Engineer: The target is a DUF4351 domain-containing protein from Candidatus Viridilinea mediisalina.

Target sequence: MISKWREEGVAEGIEKGHLELLLRQLVRRCGPLSEPLTRQVQALTAMQMLDLAEALLDFTGRDELEQWLAQRGAETKEG

Starting minibinder: GPFKPMSPEEAIAAFKKVTGITISYEEGIWLALFLDTVRDDAIEMGASEEEKERMFDEAMDEFAEALKNQ

Predicted complex (target, then binder):
């Protein structure tokens, strides 16, 4: 059986891979994420996920994630 | 203990050494995270040094395949 089927879903597979990778690395660096935090990460756009991925390389704990997400929330509606 | 992934630049260099493929800084960010996840998984499994090296090389081949299928 050849995996020709996967050729049609490649772009979607990569985006799902990015989200899965972010969530796994966030948990390792920051500890278990609450459901609200997890939903915030899942709701990020592709551009926002890239920004988080780059920032995450330097995270050492949960404070940096919370600051990053709060800044994004402040930029949308609430300050 | 302190946990620090390789930089995007380091990931790009490692990828070029193993695969011969040059990737962008953006792709380097994702690769750096991917390789650190693979390394952490290997450590949790108790993988031997040889198994870690194979997992690392396999991860780079997998990343390269994903890029080709974009």
């Amino acid at each position: 059986m050849i995996s020709k089927w996967r050729e049609e879903g490649v772009a979607e597979g990569i985006e799902k891979g990015h989200l899965e990778l972010l969530l796994r690395q966030l948990v390792r660096r920051c500890g278990p994420l609450s459901e609200p935090l997890t939903r915030q990460v899942q709701a990020l756009t592709a551009m926002q996920m890239l920004d988080l991925a780059e920032a995450l390389l330097d995270f050492t704990g949960r404070d940096e994630l919370e600051q990053w997400l709060a800044q994004r929330g402040a930029e949308t509606k609430e300050g | 203990g302190p946990f620090k992934p390789m930089s995007p630049e380091e990931a790009i260099a490692a990828f070029k050494k193993v695969t011969g493929i040059t990737i962008s800084y953006e792709e380097g960010i994702w690769l750096a995270l991917f390789l650190d996840t693979v390394r952490d998984d290997a450590i949790e499994m108790g993988a031997s040094e040889e198994e870690k090296e194979r997992m690392f090389d396999e991860a780079m081949d997998e990343f390269a395949e994903a890029l080709k299928n974009q």

Analyst: All structures and binding effects here are computed, not measured.

Engineer: Is the binder mutant with p.Tyr25Arg, p.Trp30Phe and p.Leu33Ile a stronger binder?

Analyst: No, it's predicted to be weaker, with no reliable pose. Originally, binder Tyr25 hydrogen-bonds to target Glu54, while Trp30 and Leu33, on the same second helix, cover a largely hydrophobic patch around target Ala53. A smaller ring and a differently branched side chain may fit it poorly.

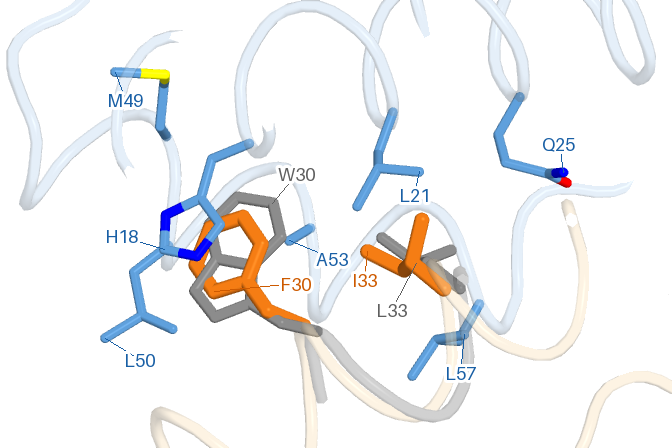
Binder p.Trp30Phe and p.Leu33Ile near target His18, Leu21 and Ala53, with old side chains gray, new ones orange and target residues blue. Only one of the repeated predictions is pictured each time, with dashes for its possible hydrogen bonds; the discussion ignores those that don't recur across predictions.

Engineer: Would you keep or drop p.Trp30Ser with p.Ala66Leu and p.Asn69Trp?

Analyst: Drop it; predicted binding suffers and the pose is uncertain. Serine cannot span target His18, Leu22, Met49, Leu50 and Ala53 as tryptophan does. The added bulk on the binder's third helix, near target Ile14 and Ala11, could also matter.

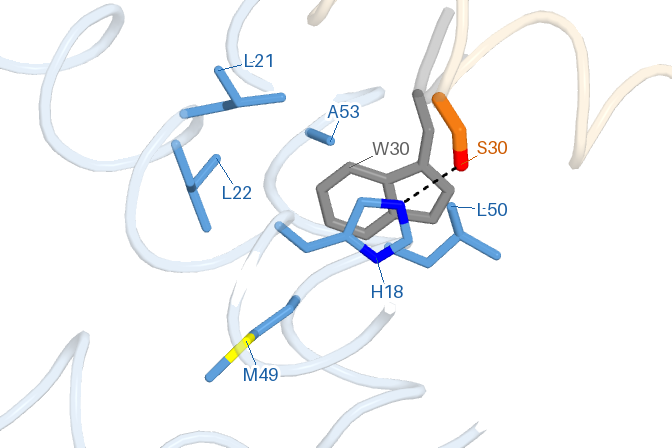
Binder p.Trp30Ser near target His18, Leu22 and Met49.

Engineer: How do p.Phe3Gln, p.Ile29Asn and p.Leu33Asn compare with the running best?

Analyst: They probably underperform it by far, and no dependable pose emerges. Binder Phe3 only grazes the target, but Ile29 and Leu33 nestle against target Leu50 and Leu57, respectively. Short, polar asparagines likely suit that greasy surface badly.

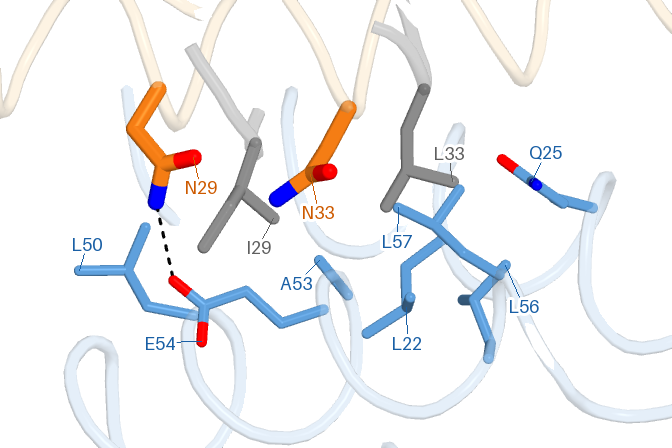
Binder p.Leu33Asn and p.Ile29Asn near target Leu50, Ala53 and Leu57.

Engineer: Do p.Pro8Ile and p.Asn69Glu strengthen binding?

Analyst: No, predicted binding is about the same, so neither carries forward. Isoleucine takes over proline's nonpolar contact from the binder's first helix to target Leu57. Glutamate gives up only a glancing touch with target Ala11.

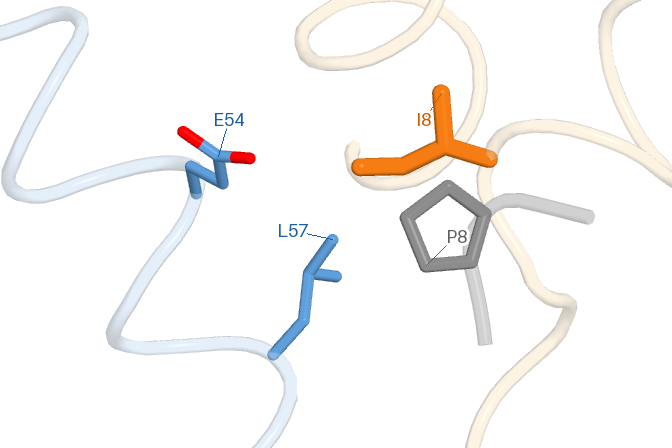
Binder p.Pro8Ile near target Glu54 and Leu57.

Engineer: Keep or drop p.Tyr25Glu with p.Ile29Phe?

Analyst: Drop it; modelled binding suffers. Glutamate loses tyrosine's hydrogen bond to target Glu54 and may repel that acid. Phenylalanine reaches target Leu57, but binder Pro8 loses that contact and Leu33 loses target Ala53 and Leu56, suggesting crowding.

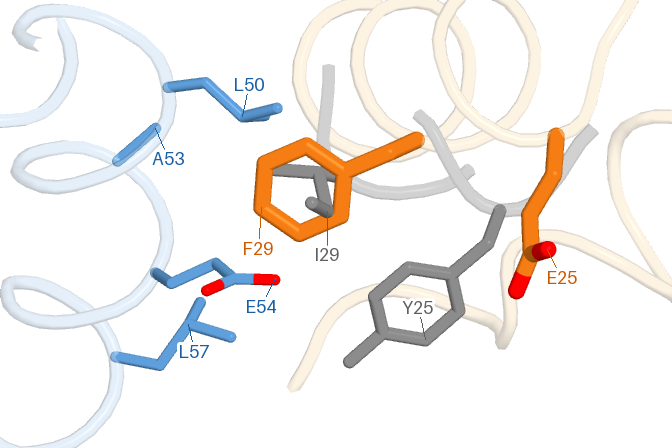
Binder p.Ile29Phe and p.Tyr25Glu near target Leu50, Glu54 and Leu57.

Engineer: Evaluate p.Asp36Tyr with p.Glu44Arg.

Analyst: This mutant probably matches the running best, which stays. The binder's salt bridges from Asp36 to target Arg29 and from Glu44 to target Arg28 disappear, and the new arginine sits near a like charge. The contacts don't explain this tolerance.

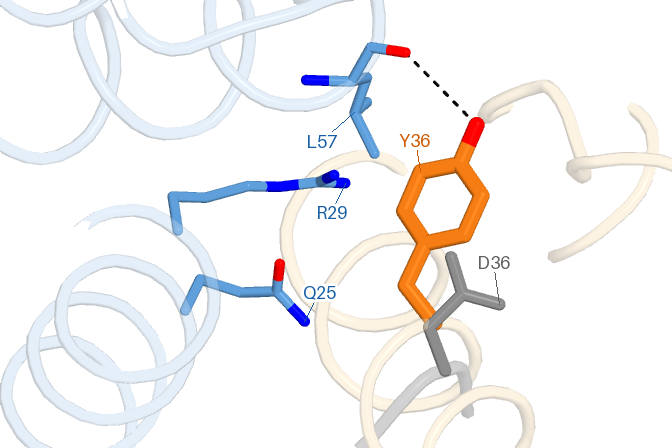
Binder p.Asp36Tyr near target Gln25, Arg29 and Leu57.

Engineer: Is the p.Trp30His, p.Ala66Arg mutant stronger?

Analyst: No, it's predicted to be weaker. Histidine hydrogen-bonds to target His18 but abandons Leu22, Met49 and Ala53, while arginine loses alanine's contact with target Ile14. The binder shifts, pulling its Leu33 off target Ala53, Leu56 and Leu57. One hydrogen bond apparently cannot repay that lost packing.

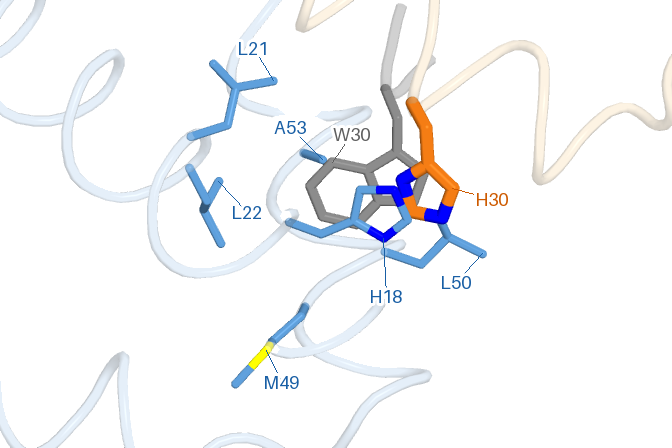
Binder p.Trp30His near target His18, Leu22 and Leu50.

Engineer: Would you keep p.Pro8Leu with p.Leu33Gln?

Analyst: Either way; predicted binding doesn't shift, so the running best stays. Binder Leu8 lets go of target Leu57. Glutamine still lies against target Leu21 and Leu57 and hydrogen-bonds to Gln25 and the Ala53 backbone, perhaps offsetting its lower hydrophobicity.

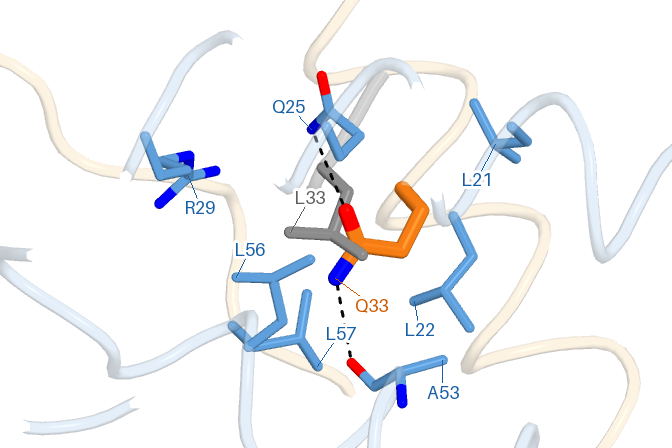
Binder p.Leu33Gln near target Leu21, Gln25 and Ala53.

Engineer: How do p.Tyr25Lys, p.Glu65Gln and p.Asn69Met compare?

Analyst: They probably outperform the running best, and all carry forward. Lysine replaces tyrosine's hydrogen bond to target Glu54 with a salt bridge, and binder Asp40 gains a hydrogen bond to target Gln25. Binder Gln65 and Met69 make no lasting contact, so charge pairing is a plausible cause, though not isolated.

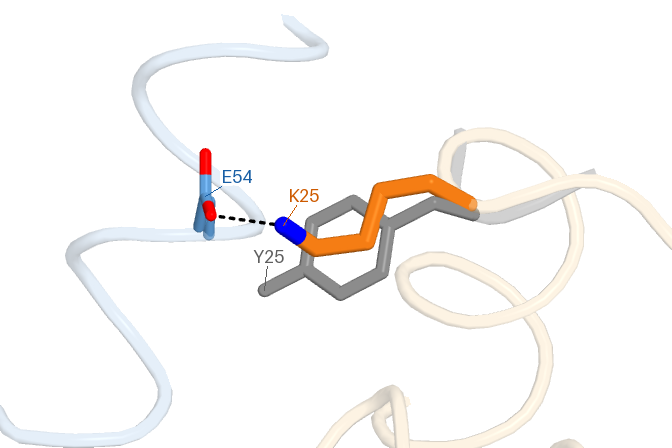
Binder p.Tyr25Lys near target Glu54.

Engineer: Do p.Phe34Met, p.Asp41Glu and p.Glu44Asn make a stronger binder?

Analyst: No, a weaker one is predicted. Methionine brushes target Leu21 as phenylalanine does, and binder Glu41 preserves the salt bridge to target Arg24. Binder Asn44 loses the bridge to target Arg28, and Asp40 its bond to target Gln25. Losing the Glu44 bridge is tolerated earlier, so the cause is unclear.

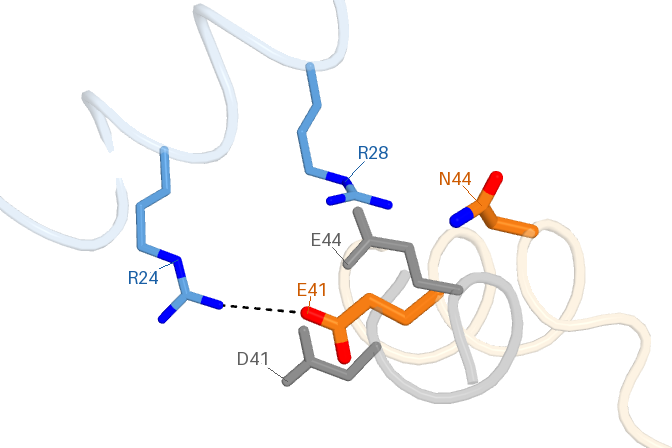
Binder p.Asp41Glu and p.Glu44Asn near target Arg24 and Arg28.

Engineer: Keep or drop p.Pro8Ala with p.Glu44Met?

Analyst: Drop it; computed binding suffers. Small alanine misses target Leu57, uncharged methionine cannot pair with target Arg28, and binder Asp40 again releases target Gln25. These losses may add up.

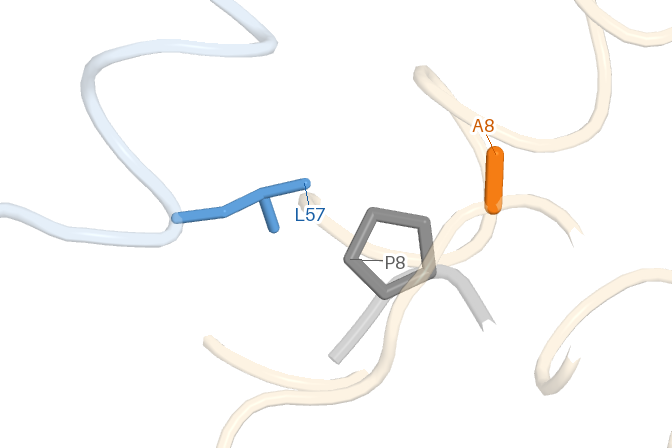
Binder p.Pro8Ala near target Leu57.

Engineer: Evaluate p.Ile29Leu, p.Trp30Phe and p.Asp36Asn.

Analyst: They probably fall far below the running best, with no trustworthy pose. The first two mutations reshape the side chains facing target Leu50 and Ala53, and the third removes the charge paired with target Arg29. Staying hydrophobic may not suffice without the matching shape.

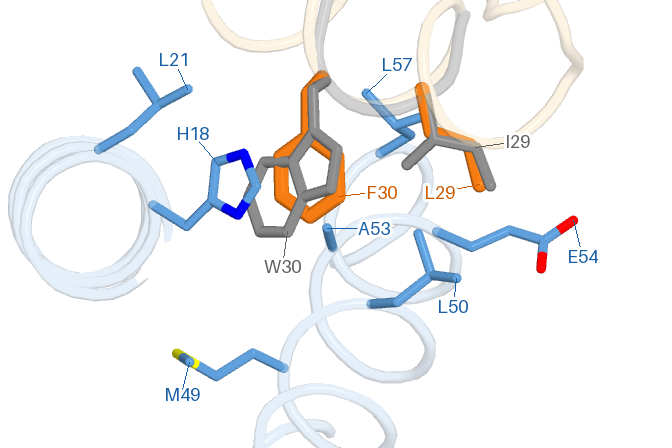
Binder p.Trp30Phe and p.Ile29Leu, laid onto the earlier design's pose, near target His18, Leu50 and Ala53.

Engineer: Is the mutant with p.Ile29Tyr, p.Leu33Trp and p.Gln70Val stronger?

Analyst: No, it's predicted to be far weaker, and its placement is uncertain. Two large rings may overfill the space around target Ala53 that isoleucine and leucine occupy. Valine also replaces the binder's terminal glutamine, which rests on target Ile14.

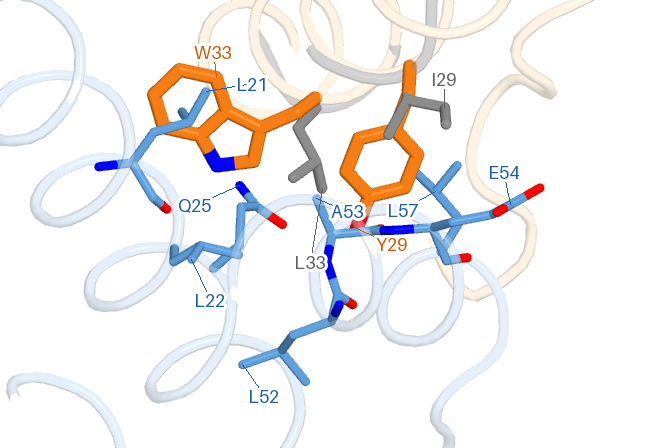
Binder p.Leu33Trp and p.Ile29Tyr, laid onto the earlier design's pose, near target Leu21, Ala53 and Leu57.

Engineer: Would you keep p.Asp40Tyr, p.Asp41Pro and p.Glu44Trp?

Analyst: Either way; expected binding holds level, so they stay out. All three lose salt bridges to target Arg24 or Arg28, though tyrosine still leans on Arg28 and binder Asp36 gains a hydrogen bond to target Gln25. This acidic stretch seems negotiable, even with proline, which usually strains helices.

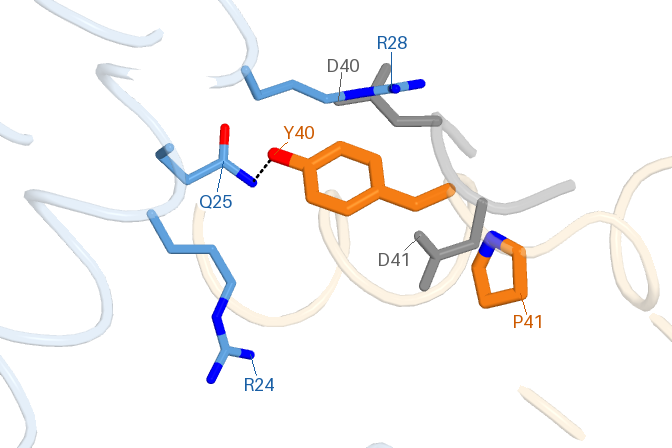
Binder p.Asp40Tyr and p.Asp41Pro near target Arg24, Gln25 and Arg28.

Engineer: How does p.Thr37Ser with p.Met45Arg compare?

Analyst: It probably outperforms the running best by far, and both carry forward. Binder Thr37 hydrogen-bonds to target Gln25; serine instead nestles against it and gains a backbone hydrogen bond with target Arg28. Target Arg29 switches its salt bridge from binder Asp36 to Asp40. Losing a methyl group may let the helix settle better, but Arg45 could contribute despite having no stable contact.

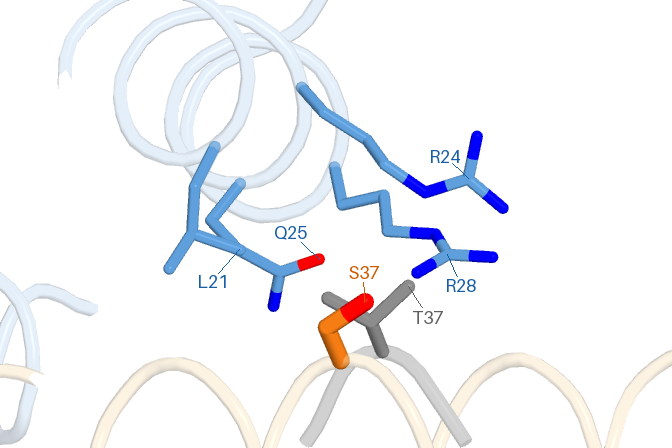
Binder p.Thr37Ser near target Gln25 and Arg28.

Engineer: Do p.Glu26Trp and p.Leu33Gln strengthen binding?

Analyst: No, predicted binding is far weaker, without a credible pose, so both are dropped. Tryptophan may crowd target Leu50, where binder Glu26 rests, while glutamine puts a polar group among the target's leucines. Gln33 is tolerated earlier, but with a different companion mutation and background, so neither takes sole blame.

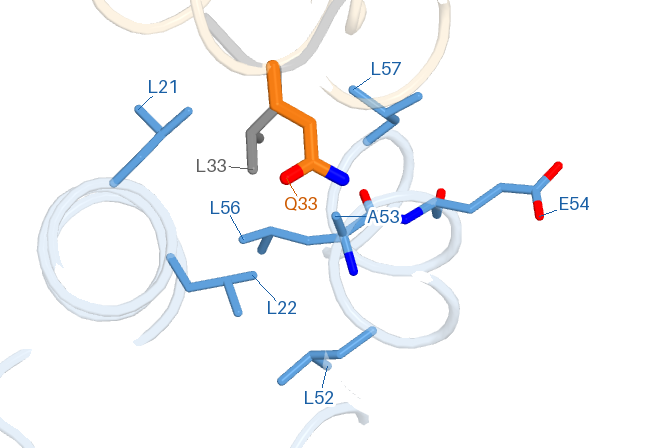
Binder p.Leu33Gln, laid onto the earlier design's pose, near target Leu21, Ala53 and Leu57.

Engineer: Which design is best overall?

Analyst: The one with p.Tyr25Lys, p.Thr37Ser, p.Met45Arg, p.Glu65Gln and p.Asn69Met. It is predicted to bind far better than the start, with a confidently modelled interface.

Final sequence: GPFKPMSPEEAIAAFKKVTGITISKEEGIWLALFLDSVRDDAIERGASEEEKERMFDEAMDEFAQALKMQ

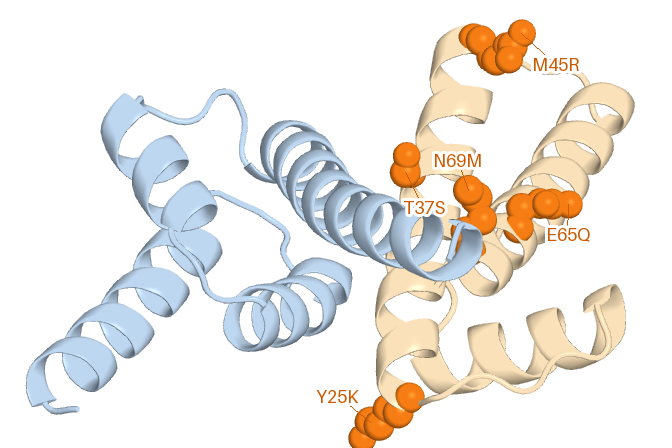
The final complex, with the target pale blue, the binder pale orange and side chains that differ from the start as orange spheres.

Engineer: What does this target want from a binder?

Analyst: The predictions favor a helix presenting Ile29, Trp30 and Leu33 to the hydrophobic patch around target Leu21, Leu50, Ala53 and Leu57. Every mutant replacing Ile29 or Trp30 fares worse, though always alongside other mutations.

They also favor small Ser37 beside target Gln25, in combination with Arg45. Lys25 suits target Glu54, although their salt bridge isn't evident in the final complex. Binder Asp40, Asp41 and Glu44 complement the target's arginines but appear more replaceable. Avoid shrinking Trp30, placing asparagines or large rings at binder positions 29 and 33, or setting an acid opposite target Glu54.